Engineer: The target is a DUF4200 domain-containing protein from the Vibrio harveyi group, and the binder is a 70-residue minibinder. Here are both sequences.
Target: MKTKLILSALSLTLLGGCASTYIPQPAPESVAQNLVMLPMAARKCNMEPFVIANLDGAIEYSKSTWASEPERYTAMYNYLIKHAETFDFTPEYCKDVEIAAYKFIREADAHRQKVERNAQIQRENQRQLNQDLKDLNRDLQHMNRDNMQMYQNMQRNNRQCLTNSYTGITTCV
Starting binder: SILSPEEVREIVEELREESGDPPSAIAYAFQQRQFRAVLSEPGLSPEEQGELLLRMMRAQREIVEELEEQ
Where on the target does the binder sit?

Analyst: On a mostly helical surface. The target's helices contribute E29, A32, Q33, V36, M37, M40, R72, Y73, A75, M76, Y79, L80, H83 and Y93, and its loops add A84, T86, F87, D88, F89 and T90. So there is a greasy centre around M37, M76 and L80, with polar and charged groups around it. The binder covers it with its helices 2 and 3 and the loop between them. Every structure here, and every gain, loss or tie, is a computed estimate, not a measurement.

Engineer: The first design changes the loop, with L44P/S45M. How would you characterise the impact on the bound state?

Analyst: The bound state is predicted to be strongly destabilised, so the starting binder stays the working design. There, L44 makes a backbone H-bond to target R72, and S45 only grazes the same residue. With both changes the model settles on no trustworthy placement. Proline restricts the backbone, which may disturb the L44 contact, but S45M came along with it and the blame can't be divided.

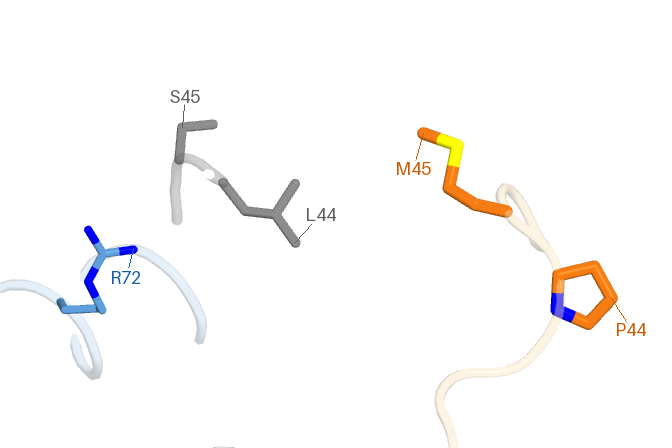
Close-up of L44P/S45M laid onto the earlier design's pose, near target R72, with the old side chains gray, the new ones orange and the target blue. These views use one predicted model apiece and draw its polar contacts as dashes; only those that persist from model to model count as bonds in the text.

Engineer: Next is A25S/E47S/R58Y, one change in helix 2 and two in helix 3. Is this variant going to bind the target worse?

Analyst: Yes, much worse, by prediction, and the working design is unchanged. In it, E47 packs against target Y79 and R58 H-bonds to target T86, while A25 has no steady contact. The variant has no reliable pose. One plausible reason is that serine is too short to replace E47's reach, though R58Y also removes a positive charge and the three changes can't be separated.

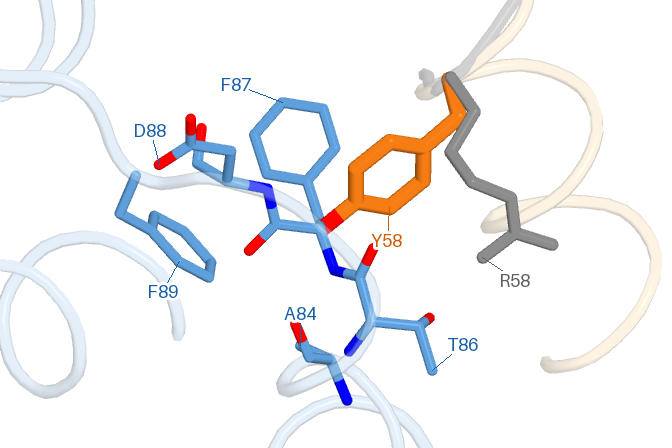
Close-up of R58Y laid onto the earlier design's pose, with target A84, T86, F87, D88 and F89.

Engineer: Then Y28F/F35S/R36M, all in helix 2. Could you tell me whether it is likely to hurt the interaction with the target?

Analyst: Yes, it likely hurts it badly, so nothing is carried forward. In the working design Y28 packs on target Y93 and A100, F35 sits among A32, Q33, V36, M37 and M76, and R36 forms a salt bridge with E29. The model can't place the variant with confidence. F35S swaps a large aromatic for a small polar group in a greasy area, and R36M gives up the charge facing E29. Either could contribute.

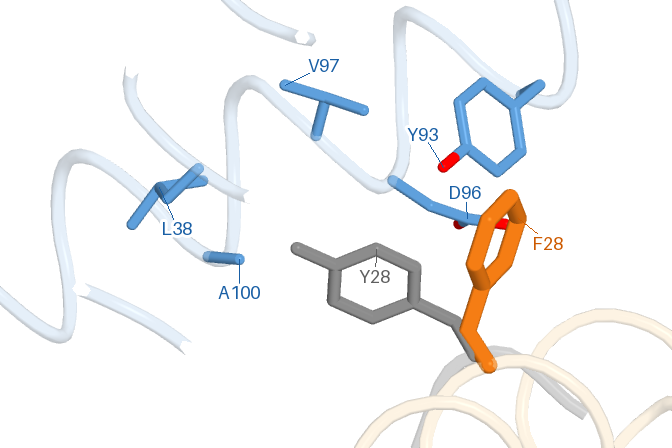
Close-up of Y28F laid onto the earlier design's pose, with target L38, Y93, D96, V97 and A100.

Engineer: The next design returns to two of those positions with Y28E/R36K. How would you characterise its impact on the bound state?

Analyst: The bound state is predicted to be stabilised, and both changes enter the working design. The contacts don't explain why. E28 has no steady contact, so the packing on target Y93 and A100 is gone. K36 still packs on E29, but the salt bridge is no longer seen, and Q32 loses its packing on Q33. What can be said is that K36 keeps a positive charge near an acidic residue, and that the aromatic at position 28 seems dispensable in this pairing.

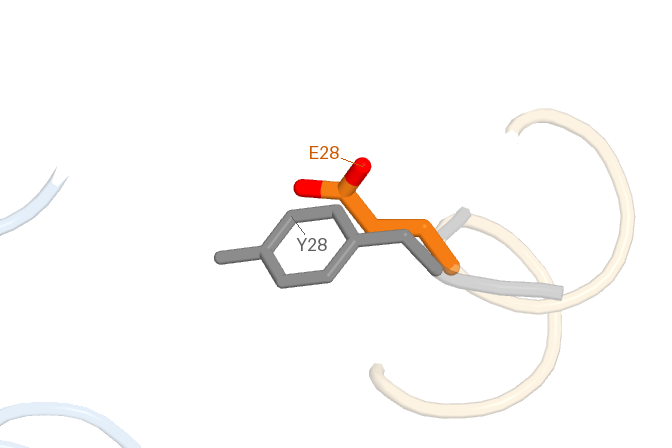
Close-up of Y28E, with the old binder laid onto the new pose and no target residue near enough to draw.

Engineer: On top of that comes L39M/R58K/Q60R. Is this variant going to bind the target worse?

Analyst: No, better, according to the model, and all three changes are kept. M39 packs on target Y73 as well as M76, where L39 reached only M76. K58 keeps the H-bond to T86 and now packs on it too. R60 touches nothing steadily, as Q60 did. Elsewhere, Q31 gains an H-bond to Q33, Q49 packs on R72 and L53 packs on M37, while F35 lets go of M37. The fuller set of contacts probably helps, but no single change can claim the gain.

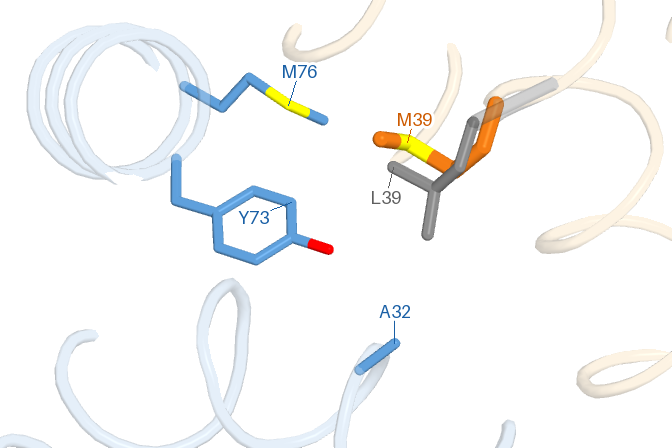
Close-up of L39M, with target A32, Y73 and M76.

Engineer: Now Q31N/L54Q/R61F, the first in helix 2 and the others in helix 3. Is it likely to hurt the interaction?

Analyst: Yes, the expected harm is large, and the working design stands. There, Q31 H-bonds to target Q33, L54 packs on H83 and A84, and R61 packs on F87 while H-bonding to the backbone of D88. The variant gives no dependable pose. L54Q puts a polar group where a greasy one packed, and R61F can't make the H-bond at D88. These are likely contributors, not proven ones.

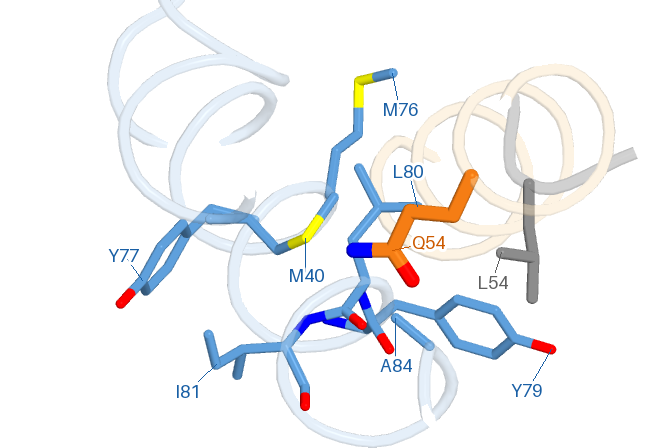
Close-up of L54Q laid onto the earlier design's pose, with target M40, M76, Y77, Y79, L80, I81 and A84.

Engineer: Next, Q49H/L53H/M56K, three changes along helix 3. What is the impact on the bound state?

Analyst: It is predicted to be severely destabilised, so the working design doesn't move. Q49 H-bonds to target R72 and packs on R72 and M76, L53 packs on M37, M76 and L80, and M56 packs on M37. None of this survives as a confident pose. Polar histidine and charged lysine are poor company for M37 and its greasy neighbours, which is the likeliest reason.

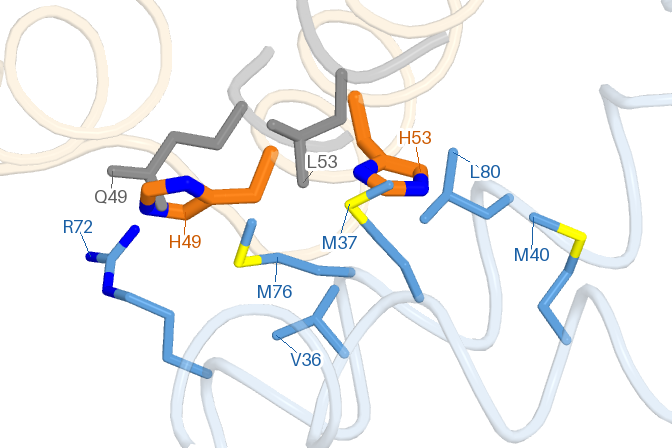
Close-up of L53H and Q49H laid onto the earlier design's pose, with target V36, M37, M40, R72, M76 and L80.

Engineer: F35N/L44F/S45A goes back to helix 2 and the loop. Is this variant going to bind the target worse?

Analyst: Yes, far worse in the model, and none of it is adopted. F35 now packs on target A32 and Q33, L44 still offers its backbone H-bond to R72, and S45 barely meets R72. The new version has no convincing placement. Asparagine is smaller and more polar than phenylalanine, so lost packing at position 35 is a reasonable suspect, but the two loop changes keep that open.

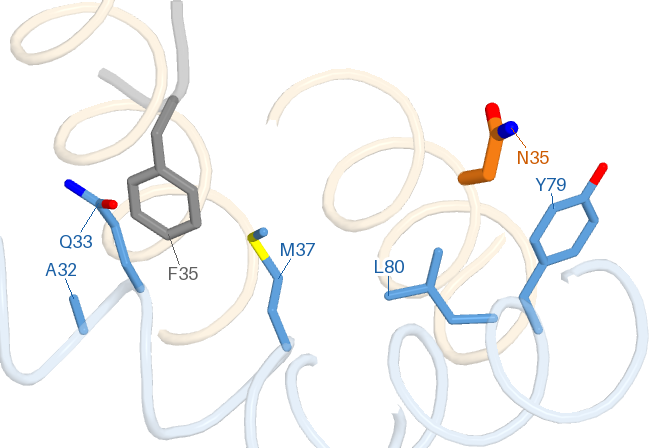
Close-up of F35N laid onto the earlier design's pose, with target A32, Q33, M37, Y79 and L80.

Engineer: What about F35I/G50F, which keeps position 35 greasy and puts a ring at G50 in helix 3? Is it likely to hurt the interaction?

Analyst: Yes, it likely does, and heavily; the working design remains. F35 packs on target A32 and Q33, and G50 lies lightly against M76, Y79 and L80. The pose is lost with both changes in place. A bulky ring at G50 may crowd that close approach, while isoleucine gives up F35's aromatic ring. The model doesn't say which matters more.

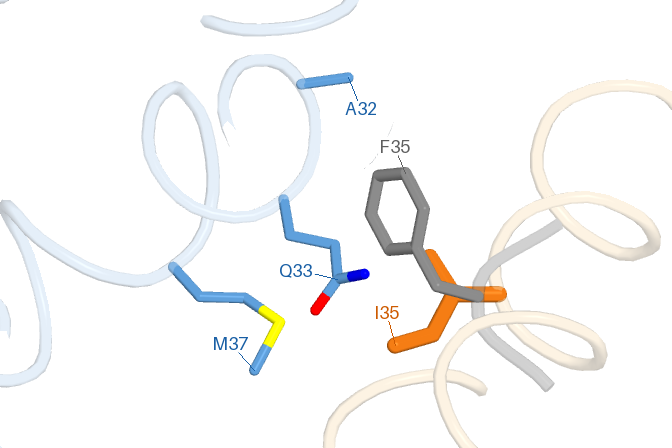
Close-up of F35I laid onto the earlier design's pose, with target A32, Q33 and M37.

Engineer: E47V/M57N changes two helix 3 positions. How would you characterise its impact on the bound state?

Analyst: A strongly destabilised bound state is predicted, so neither change is kept. E47 packs on target Y79, and M57 packs on M40, F87 and F89. The variant has no pose worth trusting. M57N probably costs the most obvious packing, since a small polar side chain replaces a long greasy one, but E47V is not cleared.

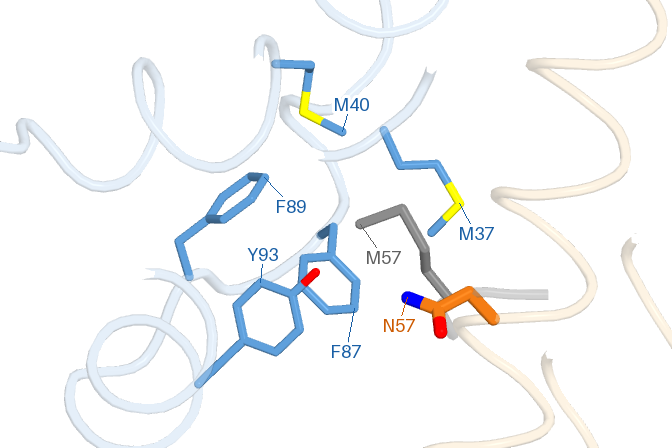
Close-up of M57N laid onto the earlier design's pose, with target M37, M40, F87, F89 and Y93.

Engineer: Then G50A/R61K/E62F, again in helix 3. Is this one going to bind the target worse?

Analyst: Yes, worse by prediction, though it keeps a modelled pose; the working design holds. A50 packs on target M76, Y79 and L80, which G50 barely met. K61 keeps the packing on F87 and the H-bond to D88's backbone, and adds a salt bridge with D88. F62, like E62, has no steady contact. Against those gains, M39 loses Y73 and L53 loses L80. That lost packing may outweigh the new contacts.

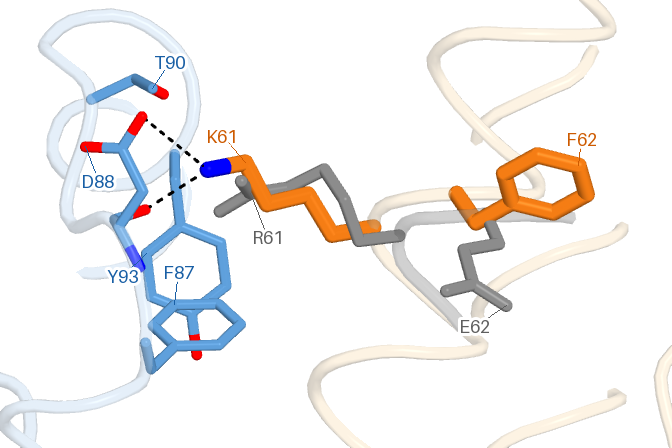
Close-up of R61K and E62F, with target F87, D88, T90 and Y93.

Engineer: Q31Y/F35L/L53W reshapes the greasy contacts from both helices. Is it likely to hurt the interaction?

Analyst: No, the interaction probably stays about the same, so the working design is retained. W53 spreads over target A32, Q33, V36, M37, M76 and L80, more than L53 covered. L35 packs on E29 and Q33 in place of F35's A32 and Q33. Y31 loses the H-bond to Q33. M39 picks up E29 and A32 but drops Y73, Q49 no longer packs on R72, and M56 leaves M37. Gains and losses seem to cancel.

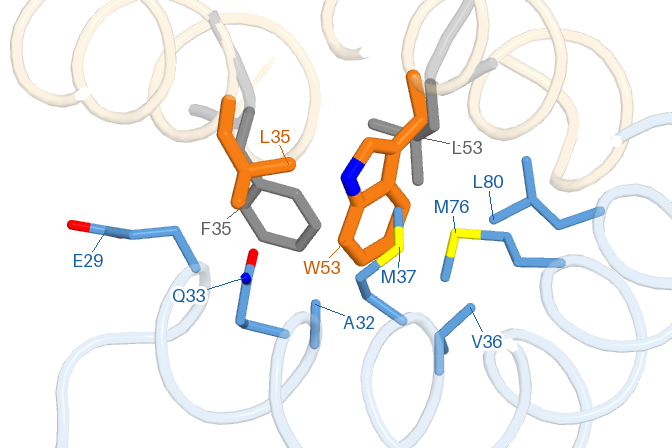
Close-up of L53W and F35L, with target E29, A32, Q33, V36, M37, M76 and L80.

Engineer: S24A/S40N sits at two other helix 2 positions. What is its impact on the bound state?

Analyst: The bound state is predicted to be essentially unaltered, and the changes are not taken up. Neither position has a steady target contact before or after, which fits the flat result.

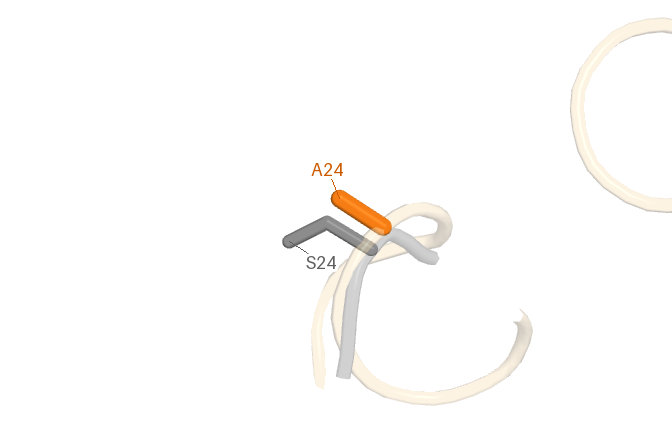
Close-up of S24A, with no target residue near enough to draw.

Engineer: Q32E/G50K/M57N combines one helix 2 change with two in helix 3. Is this variant going to bind the target worse?

Analyst: Yes, much worse in the model's view, and the working design stays. The binder moves to a different place on the target. E32 H-bonds to N137, K50 grazes L133 and L136, and N57 packs on L140 and H-bonds to N144. M57's packing on M40, F87 and F89 is gone. Polar groups at 50 and 57 may suit the original greasy site poorly.

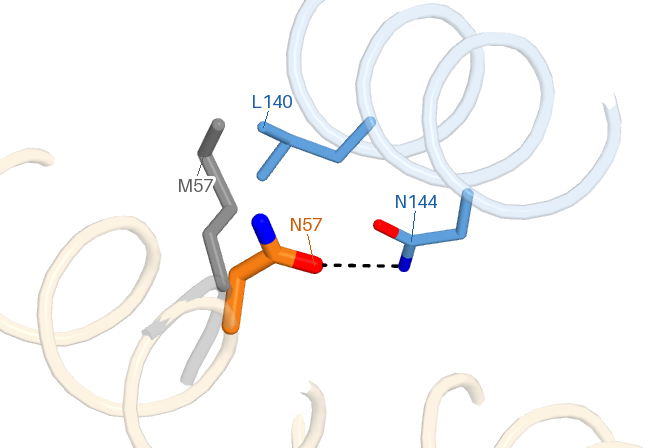
Close-up of M57N, with the old binder laid onto the new pose and target L140 and N144.

Engineer: P46K/G50S/R61I starts where helix 3 begins and runs along it. Is it likely to hurt the interaction?

Analyst: Yes, a large loss is expected, and nothing is carried over. P46 packs on target R72 and A75, G50 sits lightly by M76, Y79 and L80, and R61 holds F87 and the D88 backbone. No credible pose remains. P46K sets a positive charge beside R72, and R61I removes one near D88; both look unfavourable, but their shares are unknown.

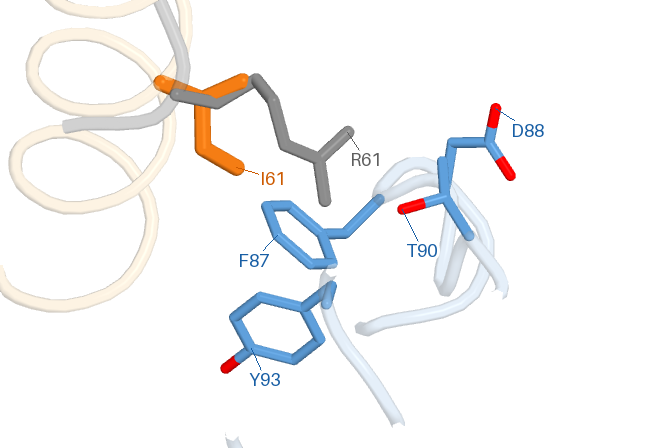
Close-up of R61I laid onto the earlier design's pose, with target F87, D88, T90 and Y93.

Engineer: Last, S45R/R61K. How would you characterise its impact on the bound state?

Analyst: Strongly destabilised, the model predicts, so the working design is final. The pose shifts, and neither R45 nor K61 keeps a steady contact. Q31 loses Q33, M39 loses Y73 and L54 loses A84. R45 would add positive charge near target R72, a possible cause, since K61 held its contacts in the earlier combination.

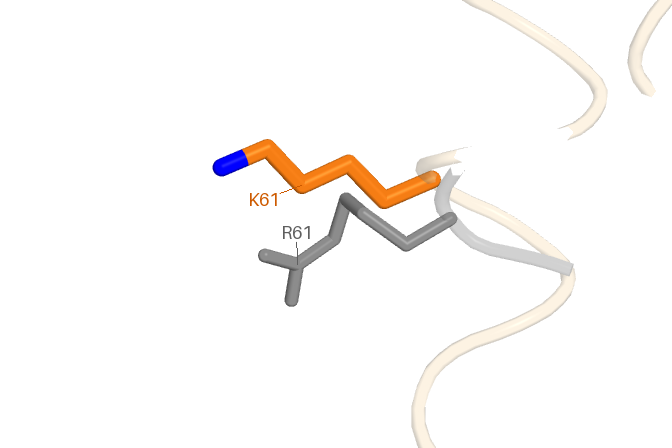
Close-up of R61K, with the old binder laid onto the new pose and no target residue near enough to draw.

Engineer: So which design comes out on top, and what does this target want from a binder?

Analyst: The best is the starting binder with Y28E/R36K/L39M/R58K/Q60R, predicted to be far better than the start, with a confident modelled interface.
Final binder: SILSPEEVREIVEELREESGDPPSAIAEAFQQRQFKAVMSEPGLSPEEQGELLLRMMKARREIVEELEEQ

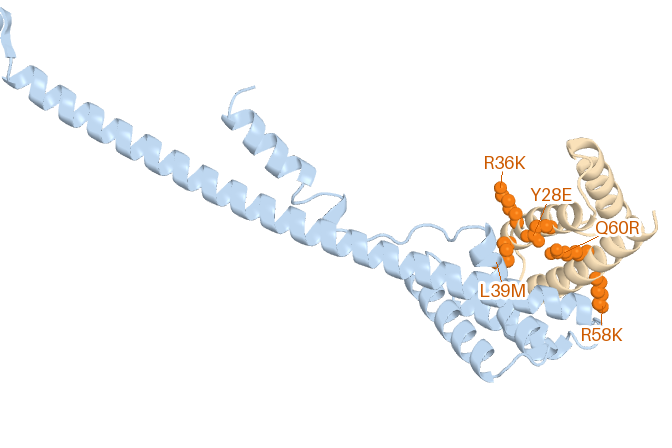
The whole final complex, target pale blue and binder pale orange, with the side chains that differ from the start as orange spheres.

Analyst: The predictions favor a greasy core on helix 3, with L53, L54, M56 and M57 facing M37, M40, M76, L80, A84 and F87. Polar or charged replacements there appear only in designs that do much worse, whereas a large aromatic at 53 is tolerated in one combination. From helix 2, M39 adds packing on Y73 and M76, and position 35 seems to want a large greasy side chain: leucine appears in a tie, while serine, asparagine and isoleucine appear only in losing sets.

Around that core, polar side chains do specific jobs. Q31 pairs with Q33, Q49 with R72, E51 with Y79 and K58 with T86, while R61 serves F87 and D88. Lysine works at 36 and 58, but at 61 it appears only in designs that fall behind. E47 is best left alone, as is the loop at L44 and S45, where every combination tried does far worse. Keep P46 beside R72, and keep G50 small, since even alanine there comes in a weaker design. Most of these changes were made together, so each lesson is a lean, not a rule, and whether any of these designs really binds is unknown.